Side-chain swaps in a minibinder against a VOC domain-containing protein

A phenylalanine flanked by a glycine at the end of a helix marked the site studied here, on a VOC domain-containing protein. The site also took in charged residues on that helix, the loop after it and part of another helix. The binder was a helical minibinder of 83 residues. All structures and binding effects described here were inferred by computation, and none was observed in an experiment.

Target sequence: MEMSLHHVQLSGPSGCEDDARAFWVGFLGLVEVPKPEALRARGGAWFRAEGGLEVHVGIEADFRPAAKAHPGIAVVDVEALSRAVADAGRPVTWDENVPGLRRFHTTDPMGNRLEFQQRSAPGGRS

Starting binder sequence: SEEEKLKILVEKAKKLLKIYTESGGVYSEELKKSMERYIEKNKDNLTALIIIVENLAKQVKALNPEEKEFAEAVLEEVERIKQ

Predicted complex (target, then binder):
């Protein structure tokens, strides 16, 4: 079975779109992509990273962020990102339990847990 | 000076945002307004403005061939500001 990730669904409370845009577009540099018209009344916003990953932020009544569940996102320079996250006053928690893997956890503005890790040099199947 | 750097980066961010929203397909006035507020919130934060300008310039470069040279010039100026 061949599978690939199409998108990650995250949630936030009503009105979180402003904070989501500031974070995913302004801070992380993703592009906002239009939602299908049938879904626009639900609120939220959709974003796309280079390489095709989409992040979908949906509105959830009585939203509470999950304590453990989170996306793991590979980035070009995890060290530079960690400094930018810390400089923005957001948590940076490094996990060094796996030799050779550089990764840290943070939260988005709505409290969703996020993991960023150093993207490996290309060496996968071609 | 840092004050001059901040003013330059705010001006570049606003111009890049306009180009980005007008040339990449109109997604919503909400995106433009959200980003305008984010730029204003960070108008005195050099590190944040560098990130915003770099991100917008890279997206403009990818999405708008007519503005590629402008976006590249902005990225070069950001590198000088980081010095």
């Amino acid at each position: 079975m061949e599978m690939s990730l199409h998108h990650v669904q995250l949630s936030g409370p009503s009105g979180c779109e402003d904070d989501a845009r500031a974070f995913w577009v302004g801070f992380l540099g993703l592009v906002e992509v239009p939602k299908p018209e049938a879904l626009r009344a639900r609120g939220g916003a959709w974003f796309r990273a280079e390489g095709g990953l989409e992040v979908h932020v949906g509105i959830e009544a009585d939203f509470r962020p999950a304590a453990k569940a989170h996306p793991g996102i590979a980035v070009v320079d995890v060290e530079a990102l960690s400094r930018a996250v810390a400089d923005a006053g957001r948590p940076v928690t490094w996990d060094e339990n796996v030799p050779g893997l550089r990764r840290f956890h943070t939260t988005d503005p709505m409290g969703n847990r996020l993991e960023f890790q150093q993207r490996s040099a290309p060496g996968g199947r071609s | 000076s840092e004050e001059e750097k901040l003013k330059i980066l705010v001006e570049k961010a606003k111009k890049l945002l306009k180009i980005y929203t007008e040339s990449g397909g109109v997604y919503s006035e909400e995106l433009k307004k959200s980003m305008e507020r984010y730029i204003e919130k960070n108008k005195d934060n050099l590190t944040a403005l560098i990130i915003i300008v770099e991100n917008l310039a890279k997206q403009v470069k990818a999405l708008n061939p007519e503005e590629k040279e402008f976006a590249e010039a902005v990225l070069e100026e950001v590198e000088r500001i980081k010095q």

In the starting model, binder helix 2 lay against the target helix running from D18 to L28. Binder L31, M35 and Y38 supplied packing, while S34 hydrogen-bonded to target D18 and R37 formed a salt bridge with it. From helix 3, binder I51 rested on target F27, N55 hydrogen-bonded to the backbone of target G26 and F27, and Q59 to that of G29. Each trial applied swaps to the best design so far, called the reference, and was compared with it. Swaps always refer to binder positions.

In trial 1, S34A gave a predicted gain in affinity. The serine on helix 2 had packed against target D18 and R21 and hydrogen-bonded to D18. Alanine gave up the bond but kept the packing, and binder I51 picked up a contact with target A84. The hydroxyl was apparently dispensable, perhaps because alanine favors a helix and costs less to remove from water. This variant became the reference.

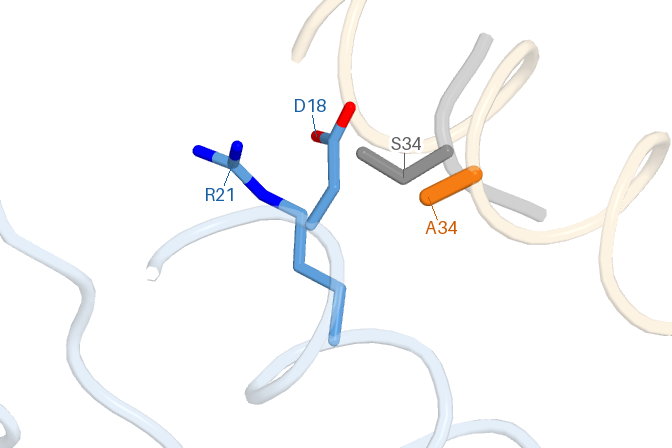
S34A beside target D18 and R21, with the old side chain in gray, the new one in orange and target residues in blue. Here and below, any dashes link polar atoms that lie close in one sampled model; some don't hold up in repeat predictions, and the text doesn't count them.

Trial 2 combined Y38W/I51G and produced a large predicted loss. Binder Y38 had covered target A22, G26 and F27, and I51 had lain against F27 and A84. The variant could not be placed on the target with confidence, leaving no new contacts to read. Tryptophan may have been too bulky, while glycine removed a hydrophobic side chain and may have weakened helix 3. Either could have been responsible, and both were dropped.

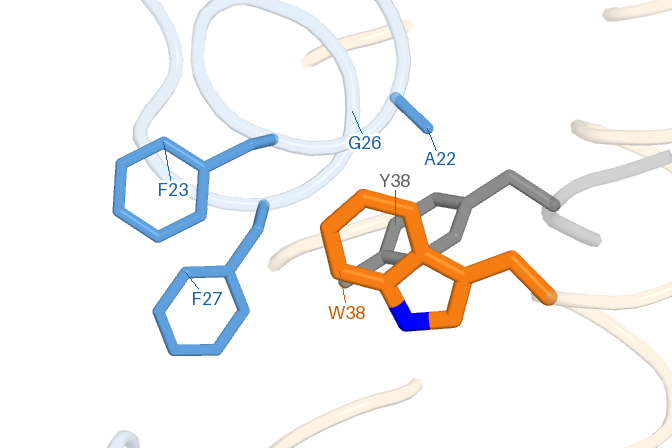
Y38W with target A22, F23, G26 and F27.

E30D/L31Y, tested in trial 3, was expected to reduce affinity sharply. On helix 2, binder E30 had only grazed target D18 and R21, whereas L31 had packed against R21 and V25. No reliable bound arrangement emerged. Replacing a well-seated leucine with a longer, rigid ring seemed the more disruptive change, but this trial could not separate the two. The reference stood.

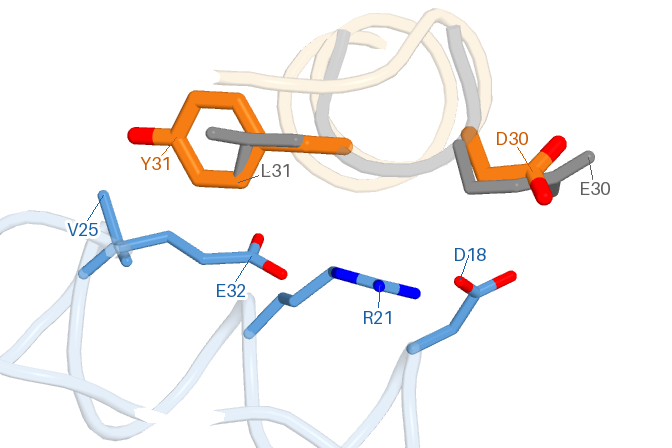
E30D/L31Y with target D18, R21, V25 and E32.

For A34N in trial 4, the result was a large predicted loss, and the swap was discarded. Alanine had fitted against target D18 and R21, but with asparagine the model no longer settled on a binding mode. Since both serine and alanine had been accommodated, the likely explanation was too little room for a larger polar group.

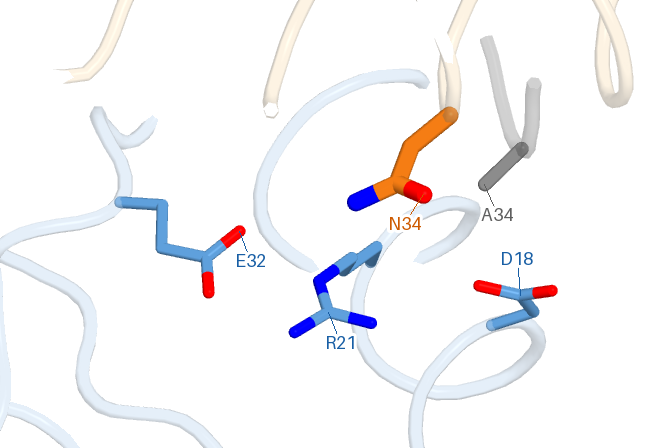
A34N near target D18, R21 and E32.

Trial 5 introduced N55Q, which was expected to reduce affinity greatly. The asparagine on helix 3 had hydrogen-bonded to the backbone of target G26 and F27 and packed against G29. Glutamine carries the same amide on a chain one carbon longer, yet it left the placement of the binder uncertain. Backbone groups at the end of a helix have little freedom to move, so the amide probably had to arrive at just the right distance. Asparagine was retained.

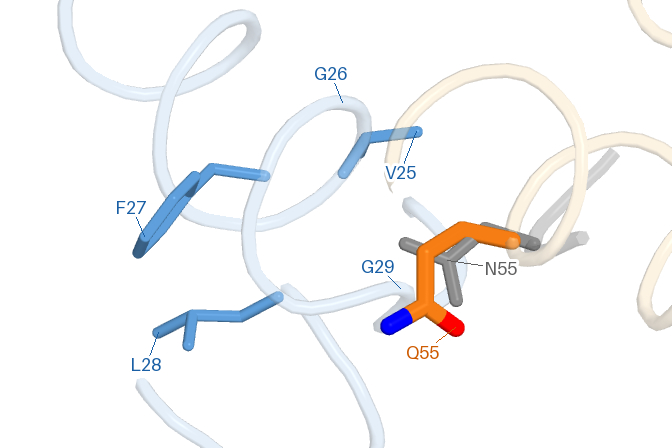
N55Q beside the target segment from V25 to G29.

K33R, in trial 6, was expected to enhance affinity and was carried forward. Neither lysine nor arginine at this helix 2 position held a persistent contact with the target in this comparison, so the contacts did not explain the result. Arginine kept the positive charge in the neighborhood of target D18, with a broader group for donating hydrogen bonds.

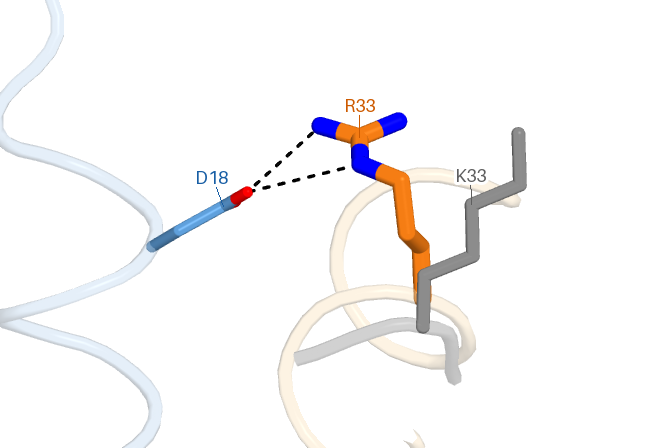
K33R and target D18.

Trial 7 paired G25M/L31Y, with a large predicted loss as the result. Binder G25 sat in a loop and had no lasting target contact, while L31 had lain against target R21 and V25. The bound geometry of the variant was unresolved. A second setback involving tyrosine at position 31 strengthened the suspicion that it fitted poorly, although replacing a loop glycine could also have strained the binder. Neither swap was kept.

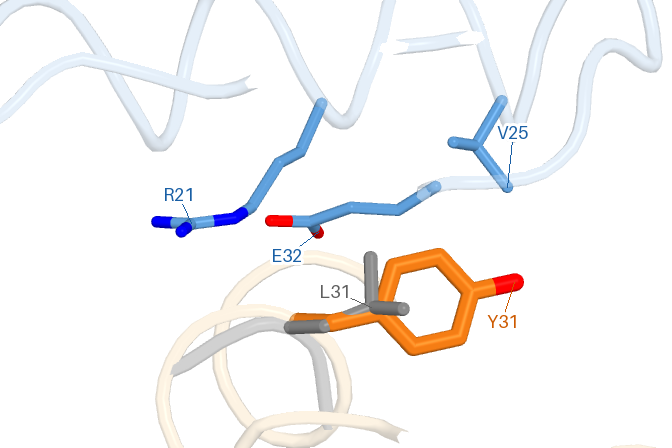
L31Y with target R21, V25 and E32.

In trial 8, L31A/I51A was expected to reduce affinity severely. The two swaps trimmed the side chains that had packed on target R21 and V25 from helix 2 and on target F27 from helix 3, and no dependable complex was obtained. Losing hydrophobic surface from both helices at once was a plausible cause, though the share of each was unknown. The reference was unchanged.

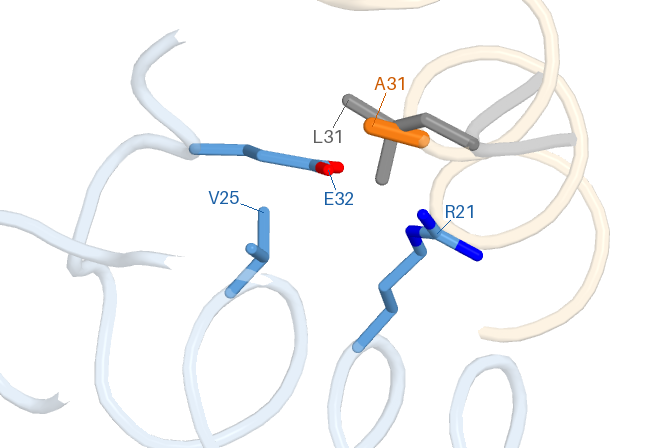
L31A with target R21, V25 and E32.

The swaps of trial 9, K14R/A48M, brought a predicted gain. Position 14 on helix 1 made no steady target contact with either side chain. On helix 3, A48 had also lacked one, but methionine reached target F27 and A88. Binder V26 additionally came to rest on target P34. The long, flexible methionine plausibly extended the hydrophobic cover around F27, although it was not tested alone. Both swaps entered the reference.

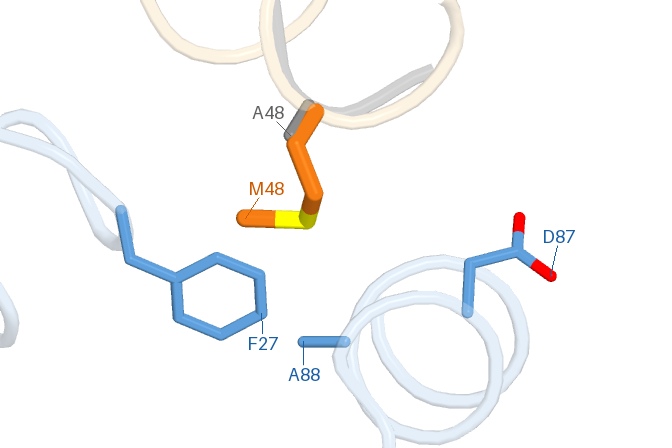
A48M with target F27, D87 and A88.

Trial 10 tested Y27Q/N64R, two loop swaps that together were expected to enhance affinity. Binder Y27 had packed on target R40, whereas glutamine only brushed target R21, E32, V33 and P34. Position 64 had no stable target contact before or after, and the contact between binder V26 and target P34 disappeared. These changes offered no clear explanation, and neither swap could be credited individually. The pair was adopted.

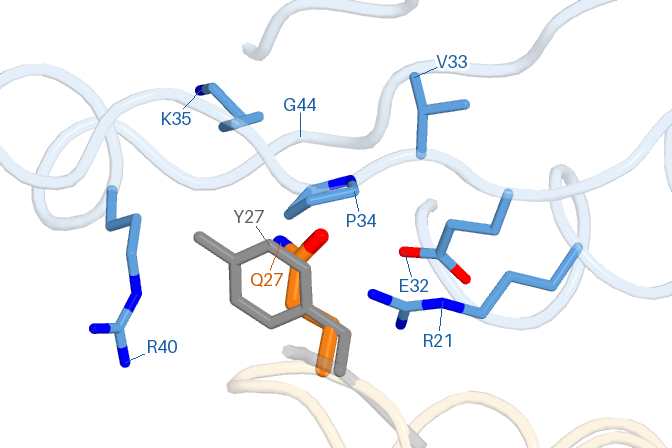
Y27Q among target R21, E32, V33, P34 and R40.

With N55P in trial 11 came a large predicted loss. The hydrogen bonds from asparagine to the backbone of target G26 and F27 could not be made by proline, and the model found no convincing way to seat the binder. Proline may also have bent helix 3, but the earlier glutamine result suggested that disturbing the amide was damaging enough. The swap was rejected.

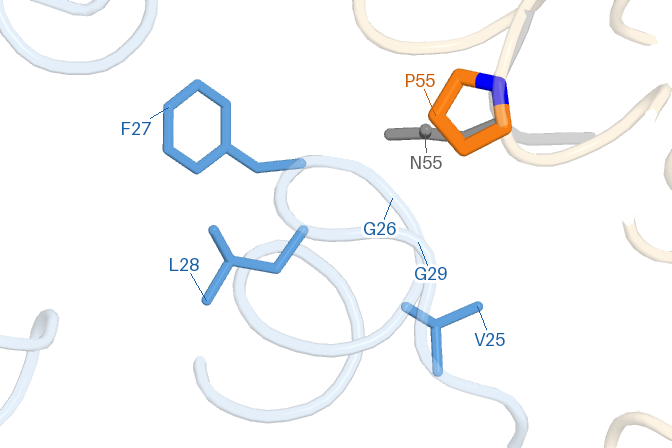
N55P beside target G26, F27 and G29.

N55L/L63I, the subject of trial 12, was expected to reduce affinity substantially. Binder N55 had bonded to the target backbone, and L63, further along helix 3, had packed on target V31. The variant had no trustworthy bound structure. Leucine is close to asparagine in size but has no side-chain hydrogen-bond donor, so it would probably have left the target backbone without a partner. A contribution from the isoleucine could not be excluded, and both swaps were set aside.

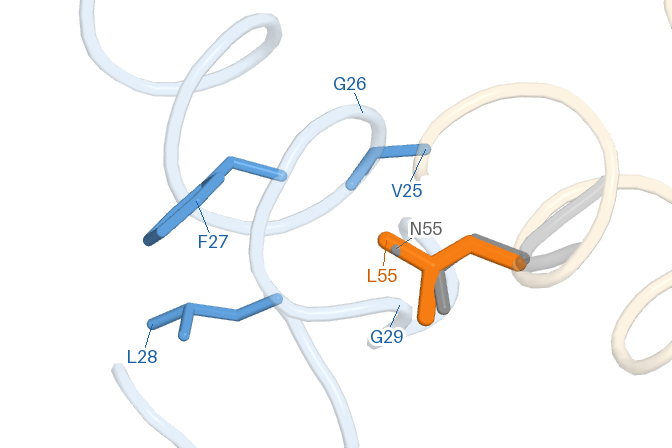
N55L beside target G26, F27 and G29.

Trial 13 applied E30L/R33W and returned a large predicted loss. In the reference as now modelled, binder E30 formed a salt bridge with target R21, and binder R33 formed one with target D18. Leucine still packed on R21 but could not pair with its charge, and tryptophan scarcely reached D18. The hydrogen bond from binder Y20 to the backbone of target E32 was also lost. This part of the target appeared to prefer complementary charges to hydrophobic bulk, and the charged residues stayed.

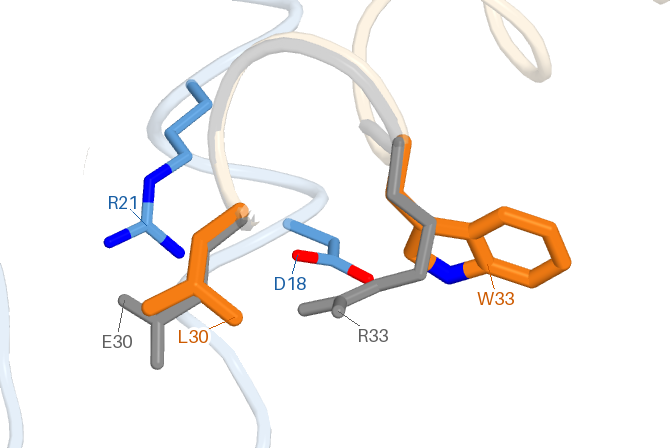
E30L/R33W with target D18 and R21.

In trial 14, Q27T/A34D was expected to reduce affinity considerably. Threonine kept only faint contacts with target E32 and P34. Aspartate retained the packing of alanine against target D18 and R21 and added a salt bridge to R21, but binder E30 lost its packing on R21 and binder I51 lost its packing on target A84. As with asparagine, the larger side chain may have crowded position 34, this time also placing a negative charge beside D18. The threonine could have contributed as well, and neither swap was retained.

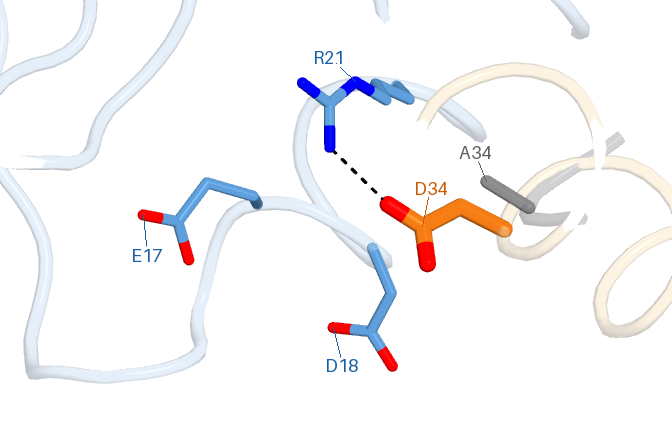
A34D with target E17, D18 and R21.

E30D alone, in trial 15, left predicted affinity essentially unchanged. Like glutamate, aspartate packed against target R21 and formed a salt bridge with it, suggesting that the flexible arginine could meet an acid of either length. This pointed to L31Y as the likelier cause of the loss in trial 3, although the reference had changed since then. Glutamate remained in place.

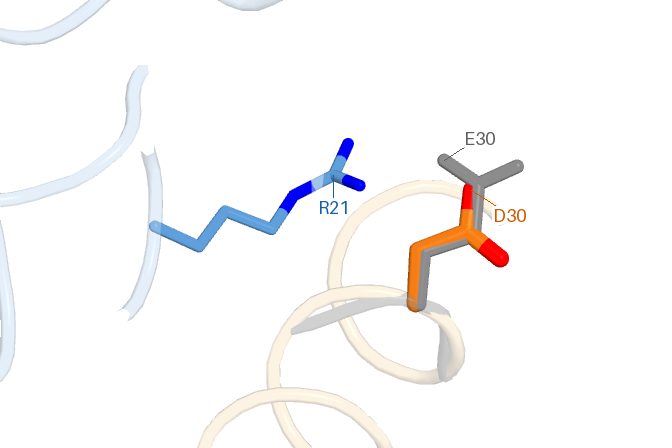
E30D and target R21.

Trial 16 combined Y20M/N55F, for which the outcome was a large predicted loss. Binder Y20 on helix 1 had packed on target V31 and hydrogen-bonded to the backbone of E32, while N55 had bonded to the backbone of G26 and F27. No well-defined complex resulted. Neither new side chain could reproduce those bonds, and phenylalanine added bulk at a position where every replacement tried had fared badly. The effects could not be separated, and the reference was kept.

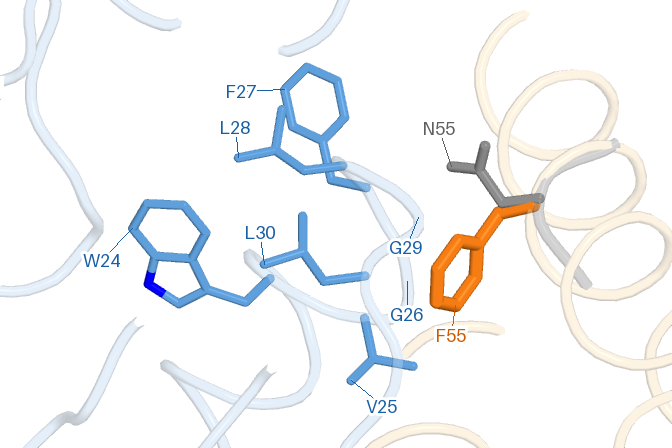
N55F beside the target segment from W24 to L30.

The best design overall was that of trial 10, which carried K14R/Y27Q/K33R/S34A/A48M/N64R relative to the start. Its interface was modelled with confidence, and it showed a large predicted gain in affinity over the starting design.

Final binder sequence: SEEEKLKILVEKARKLLKIYTESGGVQSEELKRAMERYIEKNKDNLTMLIIIVENLAKQVKALRPEEKEFAEAVLEEVERIKQ

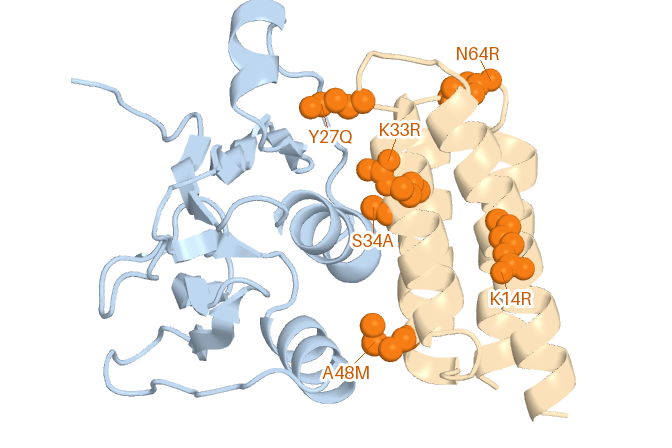
The final complex, with the target in pale blue, the binder in pale orange and the side chains that differ from the start as orange spheres.

Taken together, the predictions favored a binder that bonded to the target backbone where the helix ended and packed closely around F27. Asparagine at binder position 55 was the clearest requirement, since longer, nonpolar and proline replacements all accompanied large predicted losses. Binder Q59 continued the backbone bonding at target V25, G29 and L30, and Y20 did so at E32, with both joining L63 against target V31. Around target F27, the models favored binder Y38, I51 and M48, with leucine at position 31 against target R21 and V25, although the evidence for these came from paired swaps.

At the charged end of the site, the predictions favored an acid of either length at binder position 30 opposite target R21, arginines at 33 and 37 opposite target D18, and a small alanine at 34. They weighed against enlarging position 34, even when that added a salt bridge, against tyrosine at 31, against trimming 31 and 51 together, and against exchanging the charged pair at 30 and 33 for hydrophobic side chains.